The target is Lysozyme inhibitor LprI-like N-terminal domain-containing protein, from Burkholderia cepacia complex.

Target sequence: MQDAACEHALFDLNRYYQKLRRKMPAHSAATLVRAQRAWVAFRDATAPLVGEDGRVDLIGARIATMKRLSETAGNK
Starting nanobody, numbered sequentially along the chain: QVQLVESGGGLVQPGGRLRLSCAASGFTSSPTMRQWYRQSPGTERELVAAIAKSGSRTDYGDSVKGRFTISRDNAKTTVYLEMNSLKPEDTATYYCSAVENMLTYWGRGTQVTVSS

The predicted pose of the binder on its target:
Amino acid sequence: MQDAACEHALFDLNRYYQKLRRKMPAHSAATLVRAQRAWVAFRDATAPLVGEDGRVDLIGARIATMKRLSETAGNK
Amino acid sequence: QVQLVESGGGLVQPGGRLRLSCAASGFTSSPTMRQWYRQSPGTERELVAAIAKSGSRTDYGDSVKGRFTISRDNAKTTVYLEMNSLKPEDTATYYCSAVENMLTYWGRGTQVTVSS
């Protein structure tokens, strides 16, 4: 039941992440890449603790982080 | 080793049609997203289209909406771009990409030239 919701959330996360990487200077973008690799490891380690609804929530929380970073990436 | 190979590019007249293909190999599982980007000399690479793993979600660049259609055939691990009503402004190198575990992989590109 939640496979479609997870797929849509992952699609959205990937799109926000790609847009944010393109807006950042190269150094900051490299830092974001490392951070996202760590998030993937966190997601995988957390998966046994959460159900399918919890997986969607993890992705949603990460999207919110990306949106916040995007709001501040254009600032000084 | 991951490989993405584009094909179907070429020279076409304004108003023409082309179909690009991108075959993928070397992935351990189906990539979460497949994309087409393009780049003209002196410009930044821009999104043309993106499609989710199942095909349930798509996204298009504003300049190609209504003219281009992305699709995928997961049995062949191939993504397509149907390009209709081509304009000289569509002239670019077209790159396919695949995303797996937040990592983006790129093909080498195929040239599309729209000219009289």

The structures here are computer models, and each verdict on binding is calculated from how a structure prediction model scores the interface; nothing has been measured.

What happens if two binder loops are trimmed at once, with arginine 57 to glycine in CDR2 and asparagine 101 to serine in CDR3?

Prediction: the pair is predicted to impair binding severely, so the starting design remains the parent. In the parent, Arg57 packs on the target's His8 and Phe11 and forms a salt bridge with its Asp12, while Asn101 packs on target Val40 and hydrogen-bonds to Arg43. With both mutations the model no longer settles on a trustworthy placement, so the new contacts cannot be read. Glycine has no side chain to replace arginine's reach and charge, which may contribute, but the trial cannot separate the two mutations.

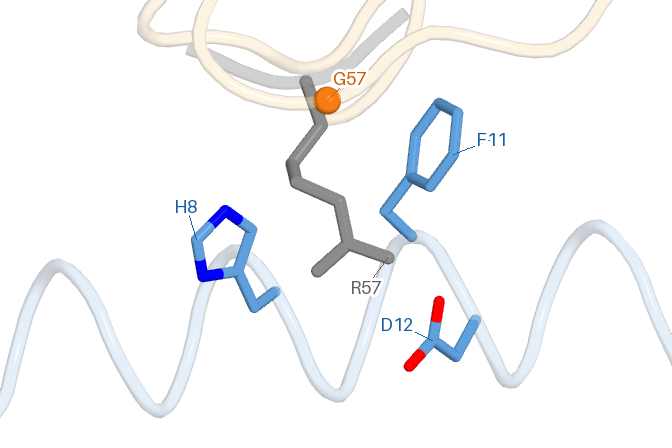
Arginine 57 to glycine, with the old side chain in gray, the new residue in orange and target residues His8, Phe11 and Asp12 in blue. Each close-up shows one of several predicted models, with close polar atoms joined by dashes; the discussion ignores those that don't recur across predictions.

What does an aromatic ring do in the middle of CDR3, with methionine 102 to phenylalanine?

Prediction: this mutation is favored by the calculation, and the Phe102 design becomes the parent. Met102 already packs on the target's Leu13, Asn14, Tyr17, Gln36 and Val40. Phe102 keeps all of these and adds Leu10 and Trp39, although neighboring Asn101 loses its packing on Val40. A likely reason is that the flat, nonpolar ring suits a patch rich in greasy and aromatic side chains.

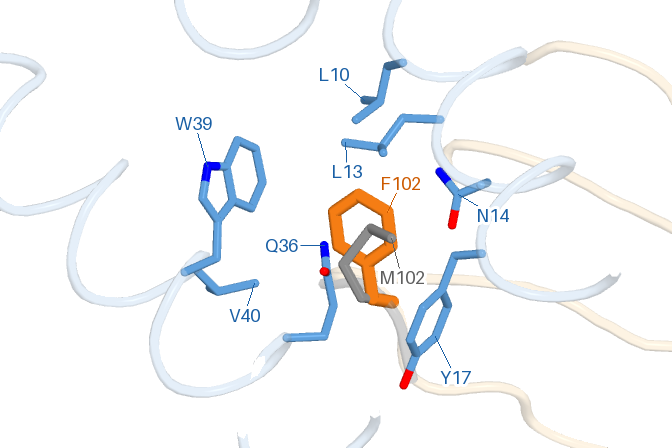
Methionine 102 to phenylalanine, with target residues Leu10, Leu13, Asn14, Tyr17, Gln36, Trp39 and Val40.

Can CDR2 hold a much larger side chain while CDR3 gains a negative charge, through alanine 50 to tryptophan and asparagine 101 to glutamate?

Prediction: the double mutant ranks far lower than the parent, which is kept. Ala50 is a small residue packed on target Phe11, and Asn101 hydrogen-bonds to target Arg43. The model finds no dependable arrangement for the variant, so its contacts stay unknown. Tryptophan's bulk where only alanine sat is a plausible cause. Glutamate's charge should in principle suit Arg43, but its own effect is not isolated.

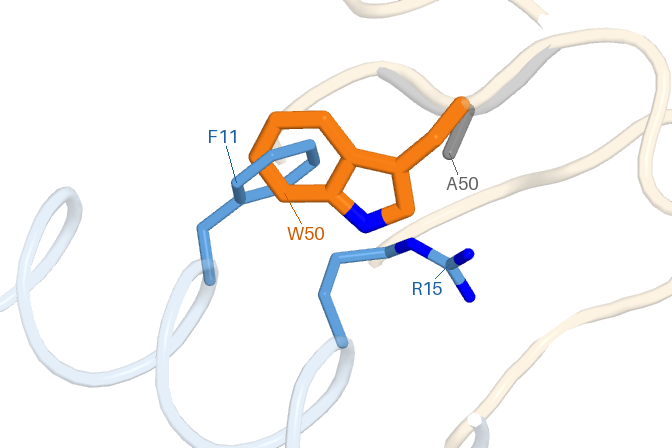
Alanine 50 to tryptophan, laid onto the earlier design's pose, with target residues Phe11 and Arg15.

Does it matter which positively charged side chain sits in CDR2, if arginine 57 goes to lysine?

Prediction: binding is predicted to be essentially unchanged, and the parent stays as it was. Lys57 reproduces what Arg57 does, packing on the target's His8 and Phe11 and keeping the salt bridge with Asp12. Elsewhere, the binder's Tyr37 picks up a hydrogen bond to target Arg15 and packing on Arg22, with no visible benefit to the ranking. The simplest inference is that the two residues are interchangeable here because both are long and positively charged.

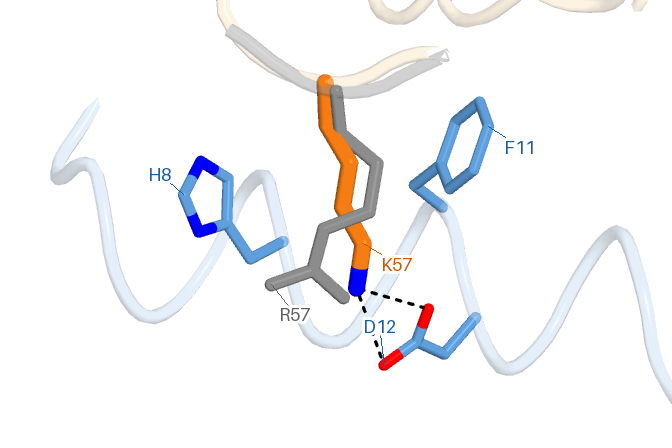
Arginine 57 to lysine, with target residues His8, Phe11 and Asp12.

How does the CDR3 site respond to a small polar group, with phenylalanine 102 to asparagine?

Prediction: this single mutation is strongly disfavored by the calculation, and the parent keeps Phe102. That ring packs on seven target residues: Leu10, Leu13, Asn14, Tyr17, Gln36, Trp39 and Val40. With Asn102 the model loses confidence in how the two proteins meet, so no replacement contacts can be described. Asparagine is smaller and polar, and probably cannot make up for the nonpolar surface that is lost.

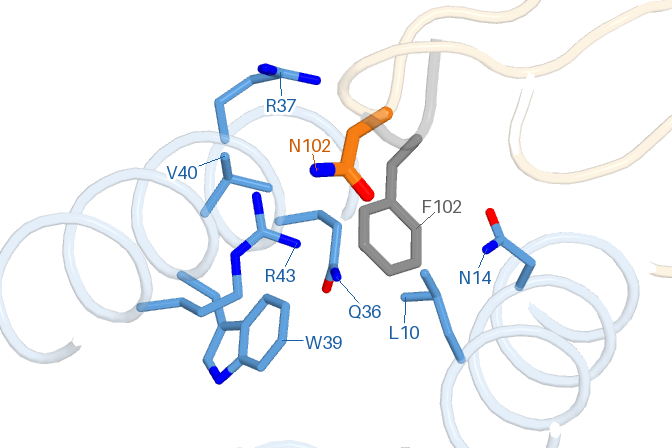
Phenylalanine 102 to asparagine, laid onto the earlier design's pose, with target residues Leu10, Asn14, Gln36, Arg37, Trp39, Val40 and Arg43.

What if all three CDRs change together: methionine 33 to glutamate in CDR1, alanine 52 to serine and arginine 57 to tyrosine in CDR2, and leucine 103 to glutamate in CDR3?

Prediction: the set is predicted to improve binding, and all four mutations are carried into the new parent. Met33 packs on the target's Phe11, Asn14 and Arg15; Glu33 still packs on the first two, and adds a hydrogen bond to Asn14 and a salt bridge with Arg15. Ser52 keeps alanine's packing on Glu7 and Phe11 and gains a hydrogen bond to Glu7. Tyr57 gives up arginine's salt bridge with Asp12 but packs on Glu7, His8 and Phe11. Leu103 has only marginal contact with target Arg37, whereas Glu103 packs on it and forms a salt bridge.

Some contacts disappear, including the binder's Tyr37 hydrogen bond to Gln18. The two new acids facing target arginines are a reasonable explanation for the gain, though no single mutation can be credited.

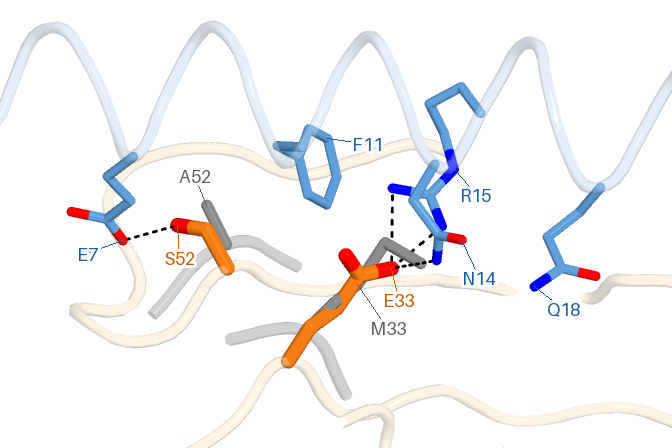
Methionine 33 to glutamate and alanine 52 to serine, with target residues Glu7, Phe11, Asn14, Arg15 and Gln18.

Can asparagine stand in at three CDR2 positions while CDR3 swaps charge for a ring, with isoleucine 51, tyrosine 57 and aspartate 59 each to asparagine, and glutamate 103 to phenylalanine?

Prediction: the combination ranks lower than the parent, which is retained. Asn51 touches target Phe11 only marginally, just as Ile51 does. Asn57 keeps tyrosine's packing on His8 and Phe11 but not on Glu7, and Asn59 keeps aspartate's packing on Phe11 and Arg15. The clearest change is at 103, where Glu103's packing and salt bridge with target Arg37 give way to a phenylalanine without a stable partner. Loss of that charge pairing may explain part of the drop, but four mutations moved together.

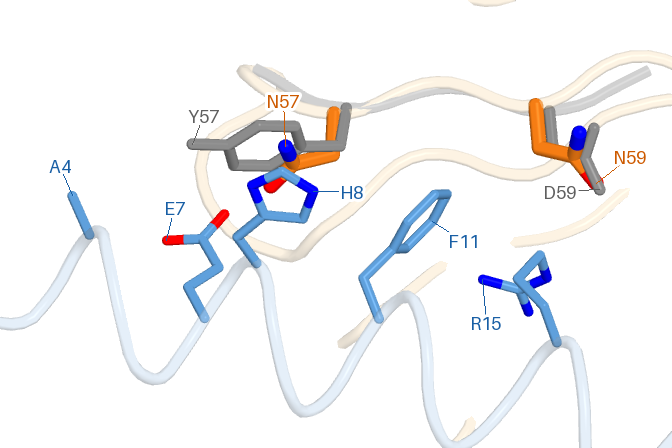
Tyrosine 57 to asparagine and aspartate 59 to asparagine, with target residues Ala4, Glu7, His8, Phe11 and Arg15.

Does CDR2 tolerate more bulk and positive charge, with isoleucine 51 to valine, serine 52 to tyrosine, lysine 53 to arginine and glycine 55 to arginine?

Prediction: the group is predicted to impair binding severely, and none of it is kept. Tyr52 does not lack contacts: it hydrogen-bonds to the backbone of target Glu7 and packs on Glu7, His8 and Phe11. Yet Arg53 loses the backbone hydrogen bond that Lys53 makes to Glu7, Arg55 finds no lasting partner, and Val51 has none either. Further off, Glu33 loses its hydrogen bond and packing on target Asn14, and Ala50 no longer packs on Phe11. Crowding from the larger side chains could have shifted the loop, but the trial does not show which one matters.

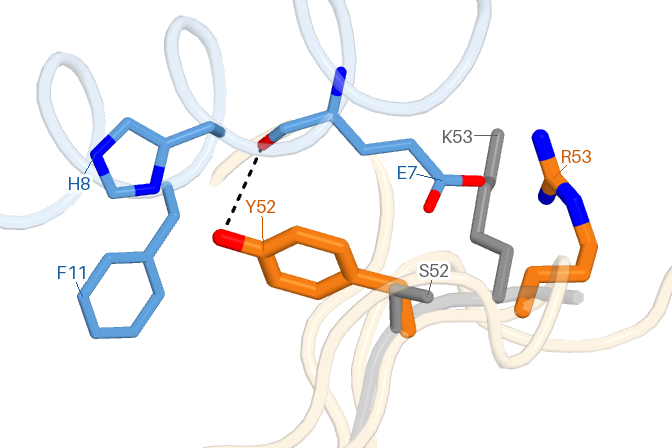
Serine 52 to tyrosine and lysine 53 to arginine, with the old binder laid onto the new pose and target residues Glu7, His8 and Phe11.

What if one acid leaves CDR1 and another enters CDR3, with glutamate 33 to alanine, lysine 53 to serine, asparagine 101 to aspartate and threonine 104 to asparagine?

Prediction: the calculation sees no real difference, so the parent is unchanged. Ala33 abandons all of Glu33's contacts with the target's Phe11, Asn14 and Arg15. In exchange, Ser53 keeps the backbone hydrogen bond to Glu7 and adds one from its side chain, Asp101 keeps packing on Val40 and turns a hydrogen bond to Arg43 into a salt bridge, and Asn104 hydrogen-bonds to Gln18. The new polar contacts may offset the lost ones, so neither side of the exchange can be judged alone.

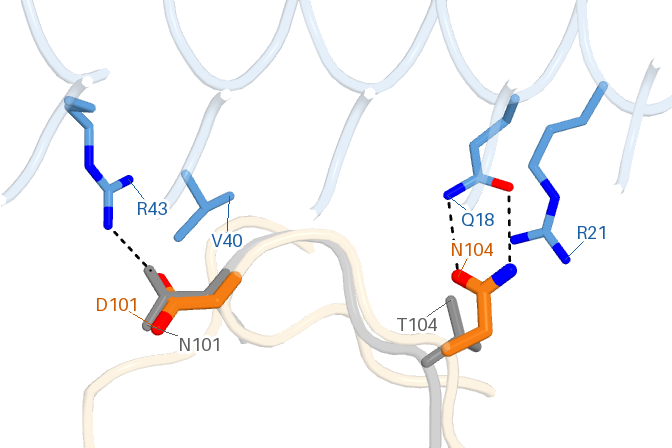
Asparagine 101 to aspartate and threonine 104 to asparagine, with target residues Gln18, Arg21, Val40 and Arg43.

Will the CDR2 turn accept an acid and a methyl group, with serine 54 to aspartate and glycine 55 to alanine?

Prediction: the pair is disfavored by the calculation, and the parent stays. Ser54 hydrogen-bonds to target Glu7 through both its backbone and its side chain. Asp54 retains the backbone bond and packs on Glu7, but loses the side-chain hydrogen bond and puts one negative charge close to another. That repulsion is a likely contributor. Gly55 makes only slight contact with Glu7 and Ala55 makes none that lasts, so its share remains unclear.

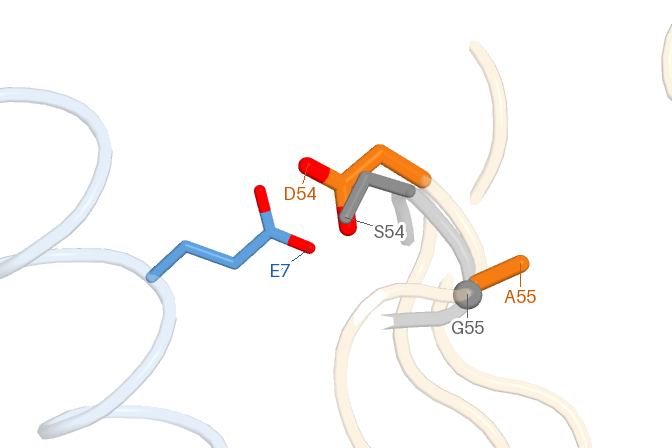
Serine 54 to aspartate and glycine 55 to alanine, with target residue Glu7.

Is being nonpolar enough at the CDR3 site, if phenylalanine 102 goes to isoleucine?

Prediction: this mutation alone ranks far below the parent, which keeps its phenylalanine. Ile102 packs on the target's Gln36, Arg37 and Val40, missing Leu10, Leu13, Asn14, Tyr17 and Trp39, all of which Phe102 reaches. Asn101 also loses its packing on Val40. Isoleucine is greasy but compact and branched, so the inference is that the site needs reach and shape as well as a nonpolar surface.

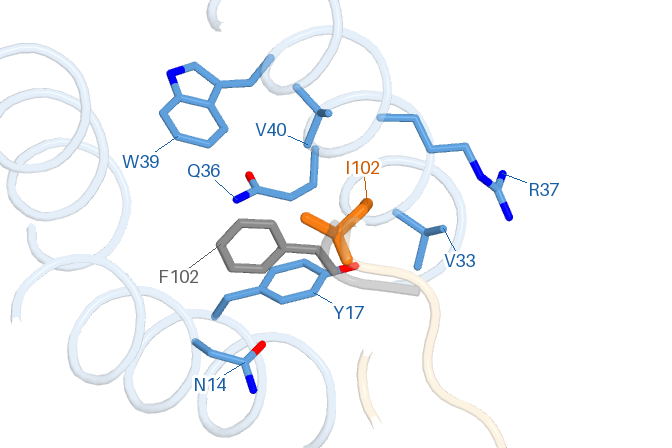
Phenylalanine 102 to isoleucine, with target residues Asn14, Tyr17, Val33, Gln36, Arg37, Trp39 and Val40.

What does a positive charge do at that site beside a shortened acid, with phenylalanine 102 to lysine and glutamate 103 to aspartate?

Prediction: binding is predicted to suffer a large loss, and the parent is kept. Lys102 gives up every one of Phe102's contacts and packs only on target Arg37, another positively charged residue. Asp103 preserves the salt bridge with Arg37 but not the packing, and Asn101 loses both Val40 and Arg43. Placing a charged side chain where a nonpolar ring belongs is the probable main problem, although the aspartate is not tested separately.

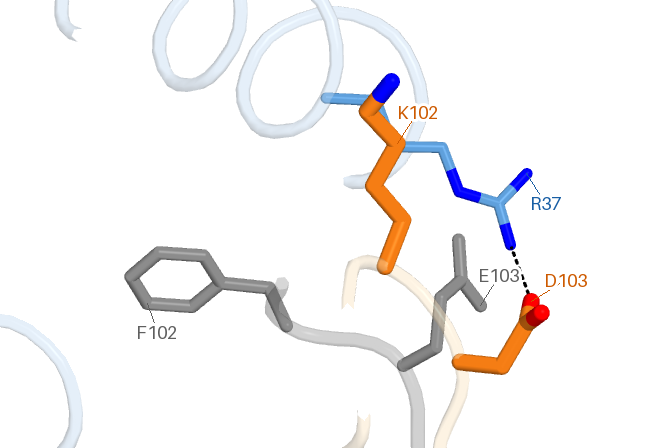
Phenylalanine 102 to lysine and glutamate 103 to aspartate, with the old binder laid onto the new pose and target residue Arg37.

Can the CDR2 turn take extra nonpolar bulk instead, with serine 54 to threonine and glycine 55 to isoleucine?

Prediction: the double mutant ranks lower, so the parent does not change. Thr54 keeps both of serine's hydrogen bonds to target Glu7 and even packs on it. Ile55 touches Glu7 no more than glycine does, and Glu33 loses its packing on Asn14. The local contacts do not account for the decline; a bulky residue replacing a flexible glycine may strain the turn, but that is only a possibility.

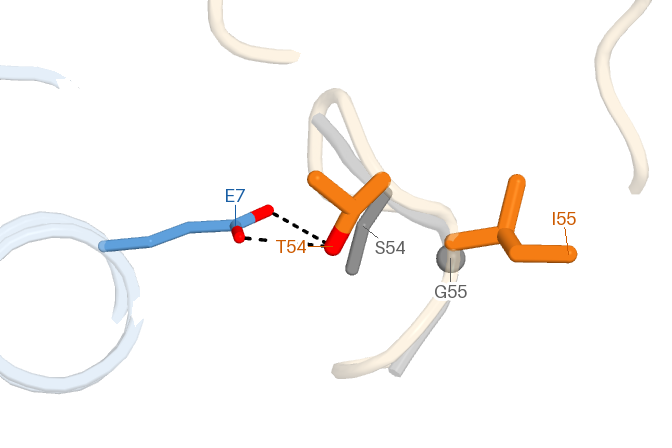
Serine 54 to threonine and glycine 55 to isoleucine, with target residue Glu7.

Could lysines add useful contacts in CDR2 and CDR3, with alanine 50 to lysine and threonine 104 to lysine?

Prediction: the pair is strongly disfavored by the calculation, and the parent remains. Ala50 packs on target Phe11, while Thr104 only grazes Gln18. No reliable pose emerges for the variant, so what the lysines would touch is unknown. A long, charged side chain is a poor replacement for a small nonpolar one against Phe11, which may be the cause, though Lys104 cannot be ruled out.

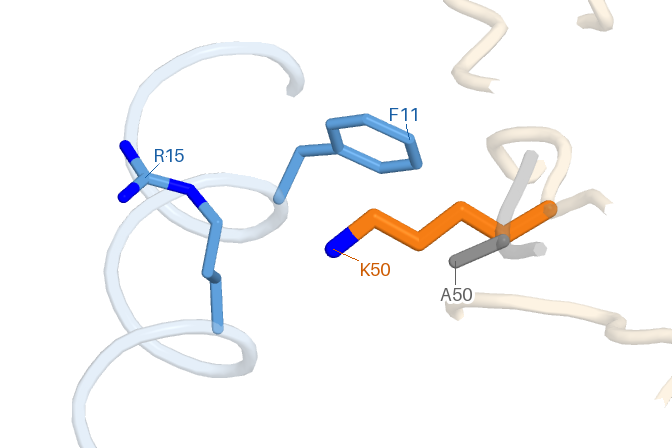
Alanine 50 to lysine, with target residues Phe11 and Arg15.

Does stiffening CDR1 matter, with threonine 32 to proline?

Prediction: the mutation is predicted to leave binding about where it was, and the parent is retained. Neither Thr32 nor Pro32 has a lasting contact with the target. A residue that sits away from the interface has little direct means of changing it, which fits the flat result.

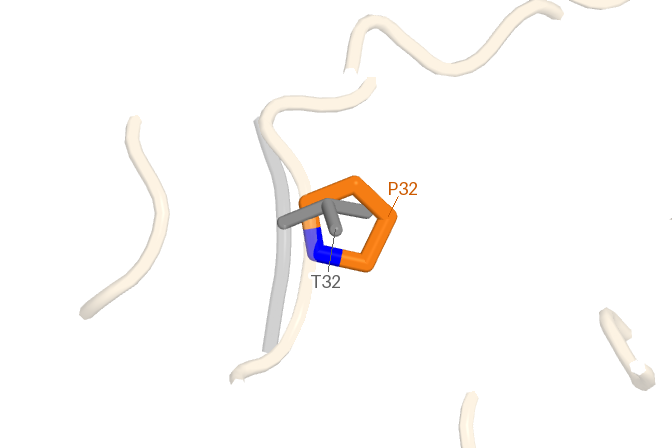
Threonine 32 to proline, with no target residue close enough to be drawn.

What if proline enters CDR2 instead, with lysine 53 to proline alongside threonine 104 to asparagine in CDR3?

Prediction: the pair ranks higher than the parent, and both mutations are carried forward. Lys53 makes a backbone hydrogen bond to target Glu7; Pro53 loses it and packs on Glu7 instead. Asn104 grazes Gln18 much as Thr104 does, and Glu33 loses its packing on Asn14. Listed contacts alone do not explain the gain. Proline's rigidity may help hold the loop in place, but the two mutations are not separated.

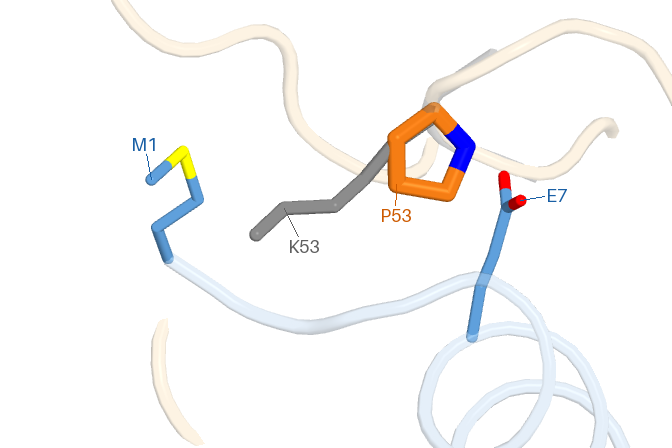
Lysine 53 to proline, with target residues Met1 and Glu7.

That last variant is the best design overall, and it is predicted to bind far better than the starting nanobody.

Final sequence: QVQLVESGGGLVQPGGRLRLSCAASGFTSSPTERQWYRQSPGTERELVAAISPSGSYTDYGDSVKGRFTISRDNAKTTVYLEMNSLKPEDTATYYCSAVENFENYWGRGTQVTVSS

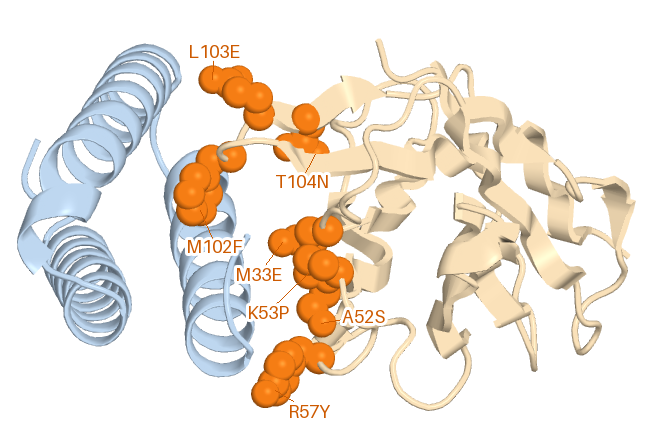
The whole final complex, with the target in pale blue, the binder in pale orange and the side chains that differ from the start as orange spheres.

What does this target want from a binder? The predictions favor, above all, a phenylalanine at binder position 102, set among the target's Leu10, Leu13, Tyr17, Trp39 and Val40. Methionine is workable there, but asparagine and isoleucine each fail badly on their own, and lysine fails in company.

Around that anchor, the predictions favor acids that meet target arginines: Glu103 with Arg37 and, less certainly, Glu33 with Arg15, since a group of mutations that removes Glu33 breaks even. Position 101 suits a polar residue able to reach Arg43; asparagine serves, and aspartate is tolerated in one combination.

In CDR2, small residues look safest at 50, 52, 54 and 55: alanine against Phe11, serines hydrogen-bonding to Glu7, and glycine in the turn. Larger or charged replacements at these positions appear only in losing combinations, so the caution is sound but the blame is shared. Position 57 accepts arginine or lysine equally, and tyrosine belongs to a winning set. Proline at 53 also arrives in a winning pair, its own contribution unproven. Position 32 hardly matters. The main things to avoid are polar or poorly fitting side chains at 102, bulk at 50, and a negative charge beside Glu7.